Client: The target is the alcohol dehydrogenase iron-type/glycerol dehydrogenase GldA domain-containing protein from Rhodococcus sp. 1168.

Target sequence: MKLGPGAVEGLGDVLTDLALERPLLVTDSFMVGNGSADRLVAIIKAAGKSVAVFSKTVPDPTTDSLQAGIDAVKEHQADSVIGFGGGSPMDTAKALAAIPFS

Starting minibinder: DKVLKKVHDELQKLTPYSLELDMRRLPDGVSSIFSVNVGDPDDPDGDYQLWFQPLPPLVAKNDKELFDKMSKVVIFGGKLYDEVINN

Predicted complex (target, then binder):
Amino acid sequence: MKLGPGAVEGLGDVLTDLALERPLLVTDSFMVGNGSADRLVAIIKAAGKSVAVFSKTVPDPTTDSLQAGIDAVKEHQADSVIGFGGGSPMDTAKALAAIPFS
Amino acid sequence: DKVLKKVHDELQKLTPYSLELDMRRLPDGVSSIFSVNVGDPDDPDGDYQLWFQPLPPLVAKNDKELFDKMSKVVIFGGKLYDEVINN
């Protein structure tokens, strides 16, 4: 486990090294409600990156739920997906990442 | 694939968290779709997971490049987990 002030400083460097500027955060209402999603957003913004949030995830992604996520990826022009929370956001994030975007 | 398993084992050494990787071999070499899931080692499928994947997936030409690119993703996931979950 890496602890201390240096961990925050490294986040921007990692994203920059990977040439990623526009992550989409895929999360659930639990992480939004407890403030953890806002904390993650703040960390990504502090690294100088443009982050958008999609929180309308469900346990088994439906066509409608997945389409809303696709729209969020396109509207943000996301270059990466960050899934955060339990199984529902993980399933949605993985489904979005499997879709070819042009 | 013995190469991808070796890469996974080496990447696991970079983090105390549970680590699941999605890597695939492509026809033209060691090239993979890269994703990282970090979680609580005692509850890896629980409510506190962090998953990360570039779009499009990262591609590597060989084992060394694969490890180098994935190590950055693994370290990134661990740092985010530290800051958000363990604060």
């Amino acid at each position: 486990m890496k602890l201390g002030p240096g961990a925050v400083e490294g986040l921007g460097d990692v994203l920059t090294d990977l040439a990623l500027e526009r992550p989409l955060l895929v999360t659930d209402s639990f992480m939004v409600g407890n403030g953890s999603a806002d904390r993650l957003v703040a960390i990504i913004k502090a690294a100088g990156k443009s982050v958008a949030v999609f929180s309308k995830t469900v346990p088994d992604p439906t066509t409608d739920s997945l389409q809303a996520g696709i729209d969020a990826v396109k509207e943000h022009q996301a270059d990466s997906v960050i899934g955060f929370g339990g199984g529902s956001p993980m399933d949605t994030a993985k489904a979005l990442a499997a879709i070819p975007f042009s | 694939d013995k190469v991808l398993k070796k890469v996974h084992d080496e990447l696991q050494k970079l983090t105390p968290y549970s680590l699941e990787l999605d890597m695939r071999r492509l026809p033209d070499g060691v090239s993979s779709i890269f994703s990282v899931n970090v979680g609580d080692p005692d509850d890896p499928d629980g409510d506190y997971q962090l998953w990360f994947q570039p779009l499009p997936p990262l591609v590597a030409k060989n084992d060394k490049e694969l490890f180098d690119k994935m190590s950055k993703v693994v370290i990134f996931g661990g740092k985010l987990y530290d800051e958000v979950i363990n604060n």

Consultant: All structures and binding outcomes here are computed predictions, not measurements.

Client: The first variant is Tyr17Met. The binder's Tyr17 sits in a loop, with no lasting target contact. What happens?

Consultant: The modelled interface deteriorates, so the starting design stays the baseline. Methionine also makes no lasting contact, while binder Leu80 gains packing against target Val8. These contacts don't explain the decline.

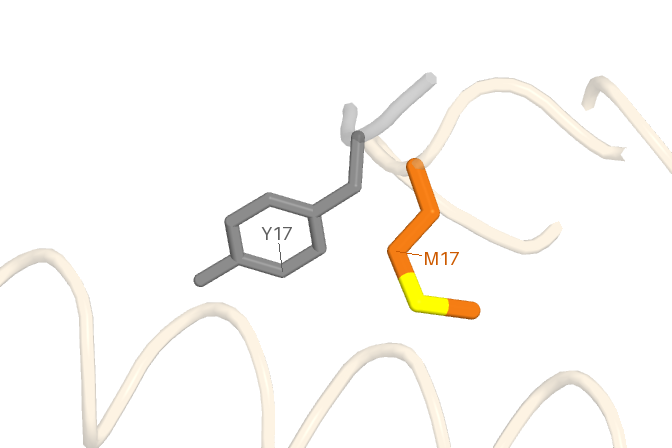
Tyr17Met, old binder overlaid on the new pose, with the old side chain gray and the new orange; target residues, otherwise blue, are too distant to draw. The close-ups each come from a single predicted structure, whose polar contacts are dashed; the text counts only contacts that most of the models share.

Client: What about Phe52Leu + Leu55Tyr? Phe52, in the binder's third strand, touches target Leu15, Leu18, Leu20 and Ile82. Leu55, in the following loop, meets target Asp79, Ser80, Val81 and Ala97, with a backbone hydrogen bond to Asp79.

Consultant: This is a poorer predicted binder. Leu52 loses target Leu15 and Leu18. Tyr55 keeps the old contacts, reaches target Phe101 and hydrogen-bonds to the backbone of Leu96 and Ala97. Lost hydrophobic packing may outweigh those gains, but either substitution could be responsible.

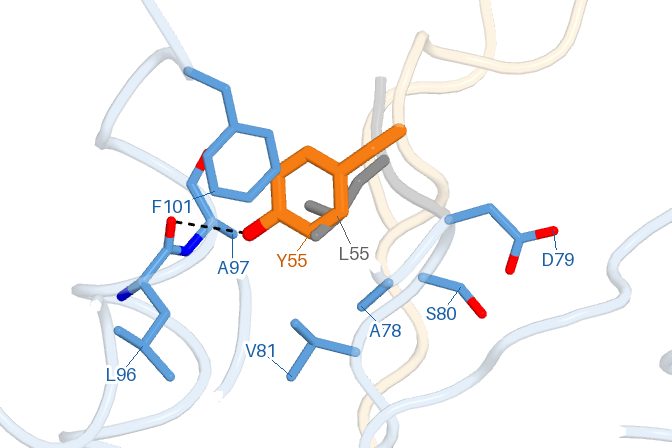
Leu55Tyr with target Asp79, Leu96, Ala97 and Phe101.

Client: And Gln53Trp? This third-strand glutamine pairs its backbone with target Val81 and rests against Ala97.

Consultant: It is predicted to weaken binding. Tryptophan keeps both interactions and adds packing with target Val81, Ala93 and Lys94, but binder Leu80 leaves target Leu40. Accommodating the large ring may disturb the fit elsewhere.

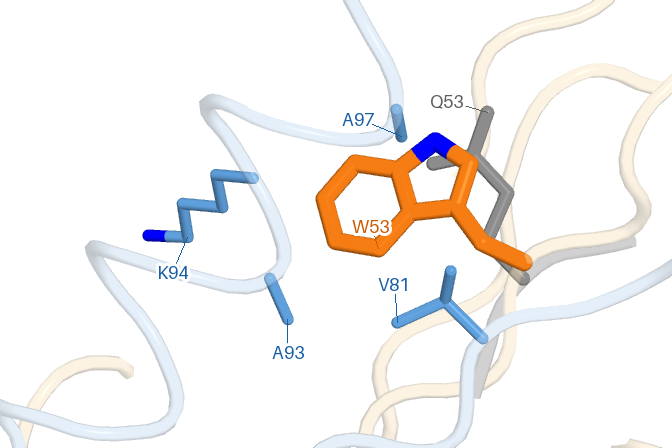
Gln53Trp with target Val81, Ala93, Lys94 and Ala97.

Client: Next is Pro54Tyr + Leu80Phe. Third-strand Pro54 touches target Leu20, and Leu80, in the binder's second helix, touches target Leu40.

Consultant: Predicted binding is about the same, so neither is kept. Tyr54 adds target Leu18, and Phe80 adds target Val8 and Phe84. Losses may offset this: binder Asp47 gives up its backbone bond to target Gly86, and binder Val84 leaves target Phe84.

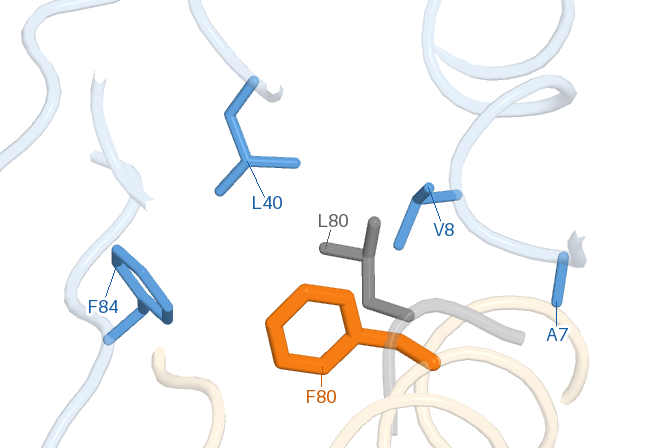
Leu80Phe, poses overlaid, with target Val8, Leu40 and Phe84.

Client: How does Tyr17Ile fare, back at the loop tyrosine without a steady target partner?

Consultant: The modelled interaction gets weaker. Isoleucine finds no partner either, suggesting an indirect effect. Binder Tyr48 and Phe52 gain packing, but binder Asp47, Leu80 and Val84 lose their links to target Gly86, Leu40 and Phe84, respectively.

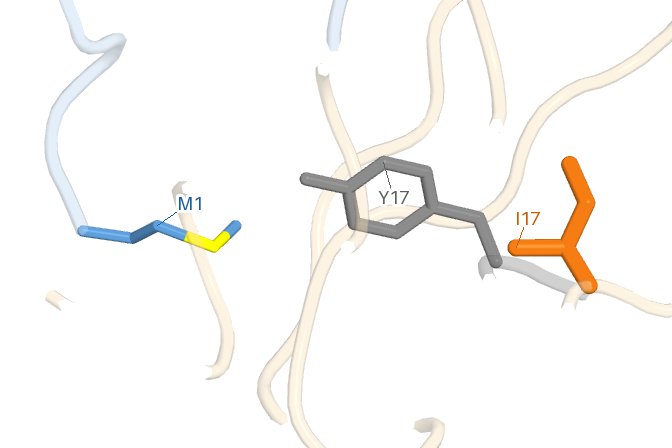
Tyr17Ile with target Met1.

Client: Consider Leu50Ala + Pro54Tyr, both in the third strand. Leu50 only grazes target Ile82 and Gly83, and Pro54 lies against target Leu20.

Consultant: The modelled interface is essentially unchanged, and the baseline stands. Ala50 brushes target Gly83 and Phe84, and Tyr54 again adds target Leu18. The loosely engaged leucine may contribute little here, or the two effects may cancel.

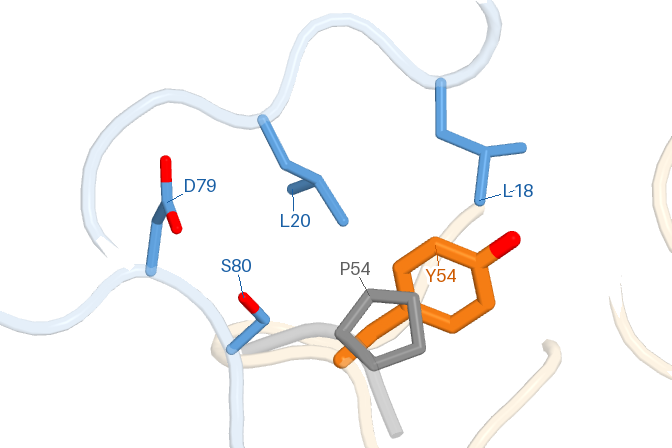
Pro54Tyr with target Leu18, Leu20, Asp79 and Ser80.

Client: What of Val36Phe + Asp47Glu? Second-strand Val36 has no consistent target contact, while loop residue Asp47 forms a backbone hydrogen bond with target Gly86.

Consultant: Together they make a poorer predicted binder. Neither new residue engages the target steadily. Losing the backbone bond may contribute, but an earlier variant loses it without a net cost, and Phe36 could matter too.

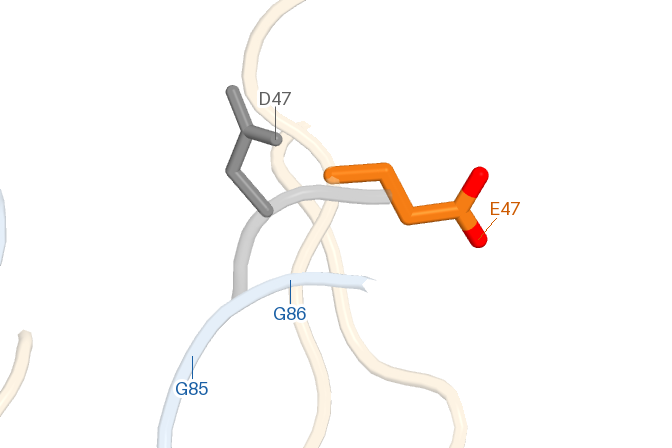
Asp47Glu with target Gly85 and Gly86.

Client: Leu55Val shortens the loop side chain that lies against target Asp79, Ser80, Val81 and Ala97. Does that matter?

Consultant: Predicted binding holds level, and leucine stays. Valine retains the backbone bond to target Asp79 and the Ala97 contact, and trades the remaining packing for target Phe101. The site seems to tolerate a smaller aliphatic residue.

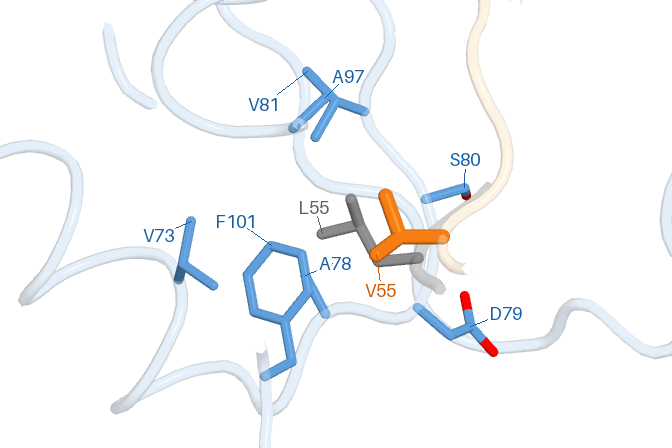
Leu55Val with target Asp79, Val81, Ala97 and Phe101.

Client: And Gln49Asn? Gln49, in the third strand, pairs its backbone with target Gly85 and touches Met90.

Consultant: The modelled interface improves, and this variant becomes the baseline. Asparagine preserves both interactions and adds a side-chain hydrogen bond to the backbone of target Gly85, although binder Phe52 loses target Leu18. Being one carbon shorter probably places the amide better against that backbone.

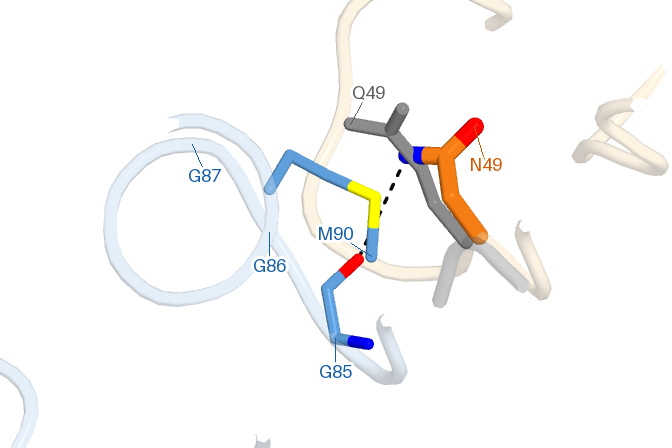
Gln49Asn with target Gly85, Gly86, Gly87 and Met90.

Client: Asn49Thr + Val84Tyr replaces that asparagine, along with a second-helix valine that touches target Ser36, Leu40 and Phe84 and bonds through its backbone to Ser36 and Arg39.

Consultant: The pair is predicted to weaken binding. The binder shifts position, and both residues lose their hydrogen bonds. Thr49 only skims the target around Gly85 and Met90, and Tyr84 merely brushes target Met1. Threonine may lack the reach, or tyrosine may be too bulky.

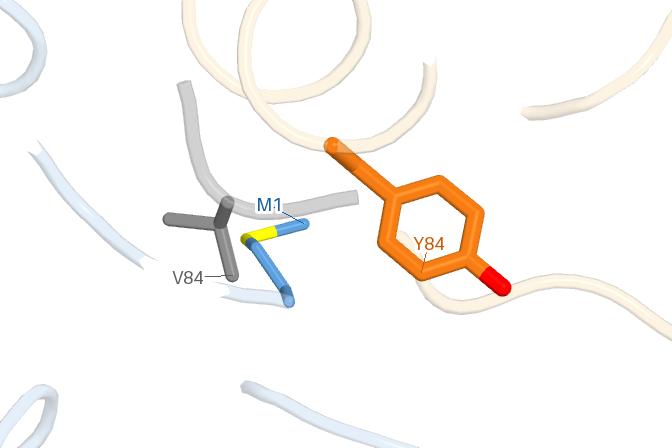
Val84Tyr, poses overlaid, with target Met1.

Client: How about Trp51Tyr + Glu83Ile? Third-strand Trp51 contacts target Val81, Gly83, Met90, Ala93, Lys94 and Ala97, pairing its backbone with Gly83. Second-helix Glu83 touches target Ile43.

Consultant: Modelled binding is comparable, so the baseline holds. Tyr51 loses only target Val81 and Ala97, while Ile83 keeps target Ile43 and bonds through its backbone to Arg39. A smaller aromatic ring may suffice, though isoleucine could be compensating.

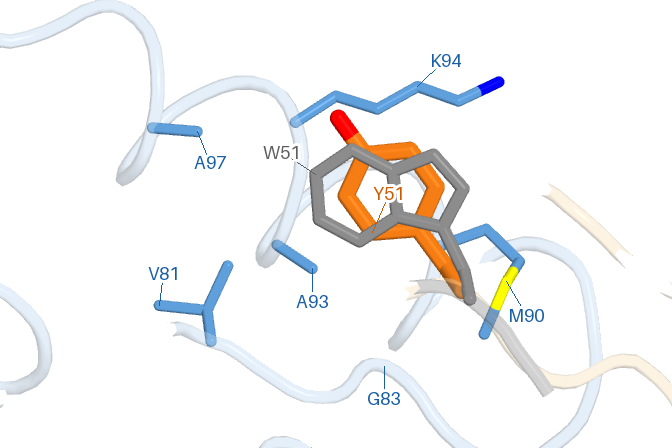
Trp51Tyr with target Gly83, Met90, Ala93 and Lys94.

Client: Asn37Leu changes a second-strand residue in faint contact with target Met90. What follows?

Consultant: There is no clear change in predicted binding, and asparagine stays. Leucine also only grazes target Met90, probably too lightly for its hydrophobicity to count.

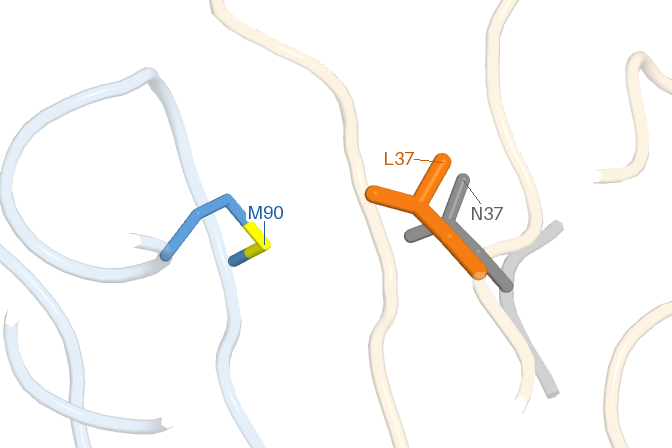
Asn37Leu with target Met90.

Client: What does Leu55Phe do, where the loop leucine meets target Asp79, Ser80, Val81 and Ala97?

Consultant: The modelled interaction gets weaker. Phenylalanine keeps the backbone bond but exchanges target Ala97 for Phe101, and binder Val73 loses target Leu18. Together with the tyrosine variant, this suggests that rings fit here less well than aliphatic side chains.

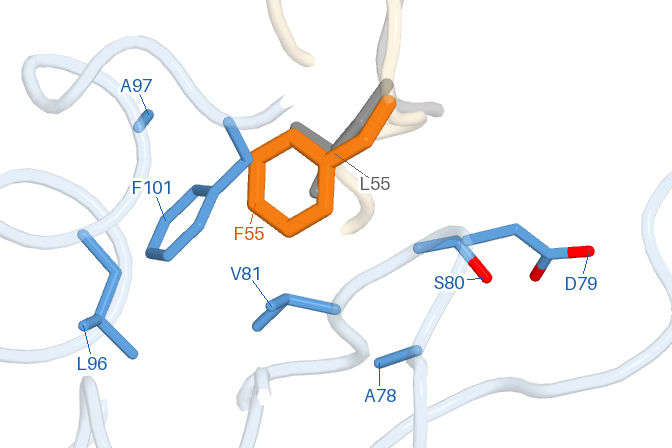
Leu55Phe with target Asp79, Val81, Ala97 and Phe101.

Client: Next comes Pro54Phe + Val84Ile. In this baseline, Pro54 skims target Leu20, Asp79 and Ser80, while Val84 sits against target Ser36, Leu40 and Phe84.

Consultant: It is a similar predicted binder and isn't adopted. Phe54 settles against target Leu18 and Leu20. Ile84 swaps target Leu40 for Met31 and loses valine's backbone bonds. Gains and losses may balance.

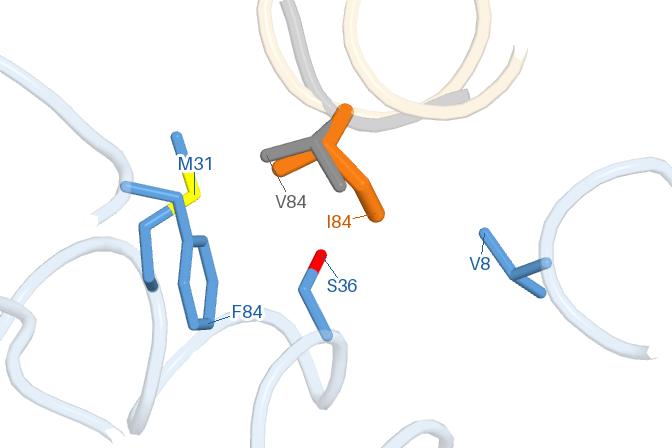
Val84Ile, poses overlaid, with target Met31, Ser36 and Phe84.

Client: And Phe52Val + Leu58Asn? Phe52 now rests on target Ile82, and fourth-strand Leu58 on target Leu18.

Consultant: The modelled interface deteriorates sharply. The binder moves, Val52 makes only glancing contacts, and Asn58 has no steady partner. A new salt bridge from binder Glu20 to target Lys94 doesn't rescue it. Removing hydrophobic cover from this leucine-rich patch is the likely cause, though each substitution's share is unknown.

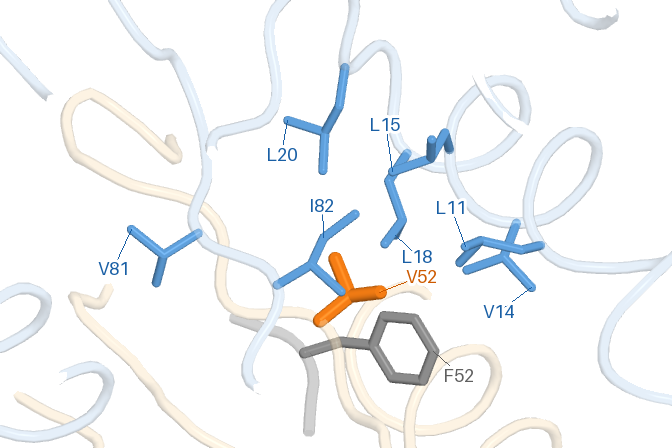
Phe52Val with target Leu15, Leu18, Leu20 and Ile82.

Client: Glu83Asp shortens the helix residue touching target Ile43 while keeping its charge. How does it fare?

Consultant: The result is a poorer predicted binder. Aspartate meets target Gly4 and Ala7 instead, and binder Leu80 loses target Leu40, among other rearrangements. Glutamate's extra carbon may be needed to reach target Ile43.

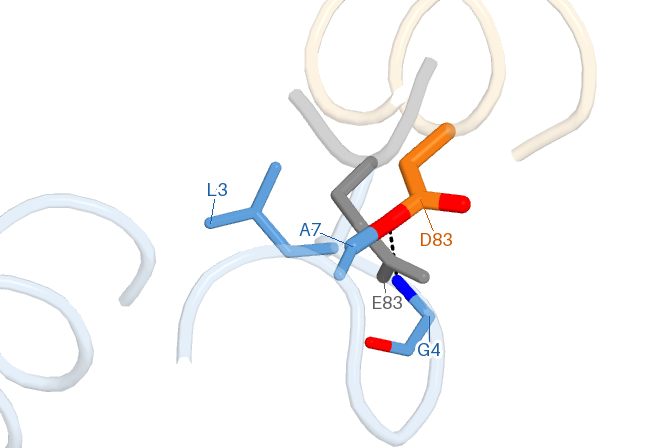
Glu83Asp, poses overlaid, with target Leu3, Gly4 and Ala7.

Client: What about Leu55Val + Glu83Asp, changing both the leucine beside target Val81 and Ala97 and the glutamate on target Ile43?

Consultant: This combination is predicted to weaken binding. Val55 touches target Ser80, Ala97 and Phe101. Asp83 meets target Val8 and forms a salt bridge with Arg39, but again loses Ile43. Since valine alone is neutral in the starting design, aspartate is the likelier cause.

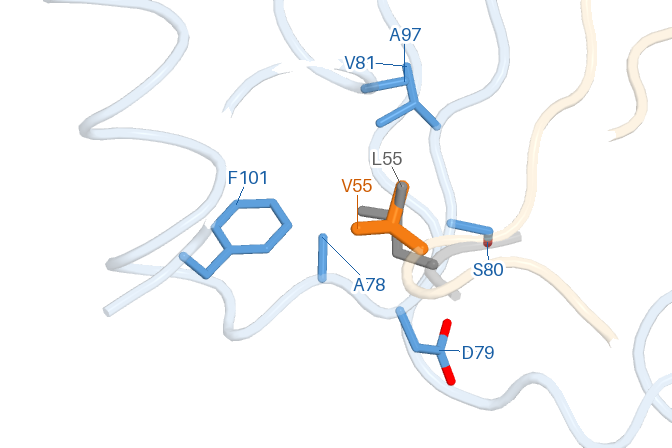
Leu55Val with target Asp79, Ser80, Ala97 and Phe101.

Client: And Gly77Ala + Lys79Val? Both positions are in the binder's second helix, and neither holds a lasting target contact.

Consultant: The modelled interaction gets much stronger, making this the baseline. Val79 nestles against target Leu3, Ala7, Val8 and Leu11, a nonpolar patch that plausibly suits valine better than charged lysine. Ala77 has no steady contact but may stabilize the helix, as alanine generally does relative to glycine. Neither substitution can be credited alone.

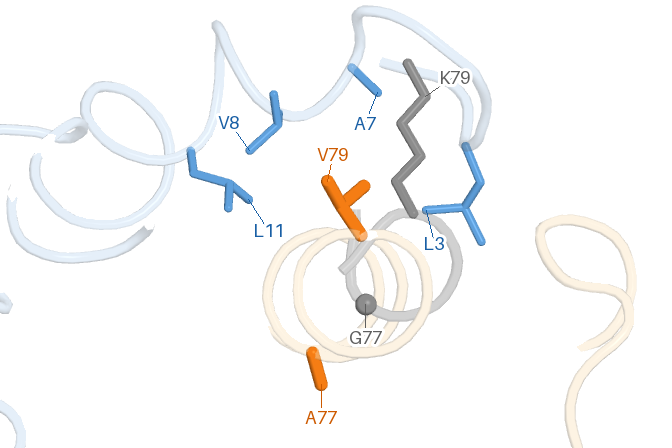
Gly77Ala + Lys79Val with target Leu3, Ala7, Val8 and Leu11.

Client: Which design comes out best overall?

Consultant: The one carrying Gln49Asn + Gly77Ala + Lys79Val. It is a far better predicted binder than the starting design, with a confidently modelled interface.

Final sequence: DKVLKKVHDELQKLTPYSLELDMRRLPDGVSSIFSVNVGDPDDPDGDYNLWFQPLPPLVAKNDKELFDKMSKVVIFAGVLYDEVINN

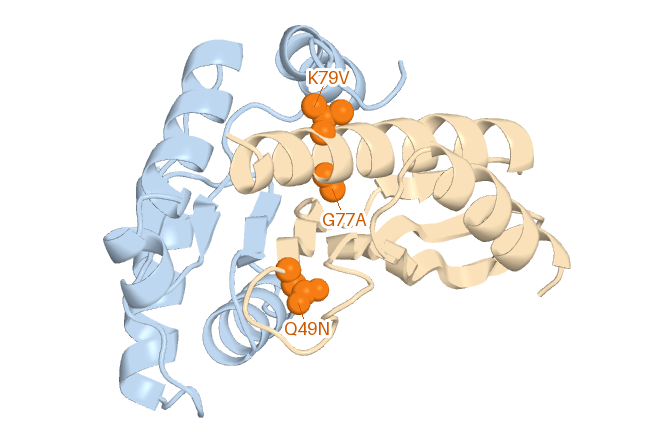
The final complex, target pale blue and binder pale orange, with side chains that differ from the start as orange spheres.

Client: What does this target want from a binder?

Consultant: The predictions favor a paired strand supported by hydrophobic packing. Binder Asn49, Trp51, Gln53 and Leu55 bond backbone to backbone with target Gly85, Gly83, Val81 and Asp79. Along that stretch of the binder, they favor a short amide at 49, an aromatic ring at 51 and an aliphatic residue at 55. Substantial hydrophobic side chains at 52 and 58 also look worth keeping.

On the binder's second helix, Phe76, Val79, Leu80 and Val84 cover largely nonpolar target surface, and alanine at 77 together with valine at 79 brings the largest predicted gain. Position 83 appears to need a side chain that reaches target Ile43.

In the binder, the predictions argue against tryptophan at 53, rings at 55, aspartate at 83, methionine or isoleucine at 17, Asn49Thr + Val84Tyr, and especially Phe52Val + Leu58Asn. Variants with rings at 54 add contacts without a net benefit, so judge any new contact alongside what the rest of the interface loses.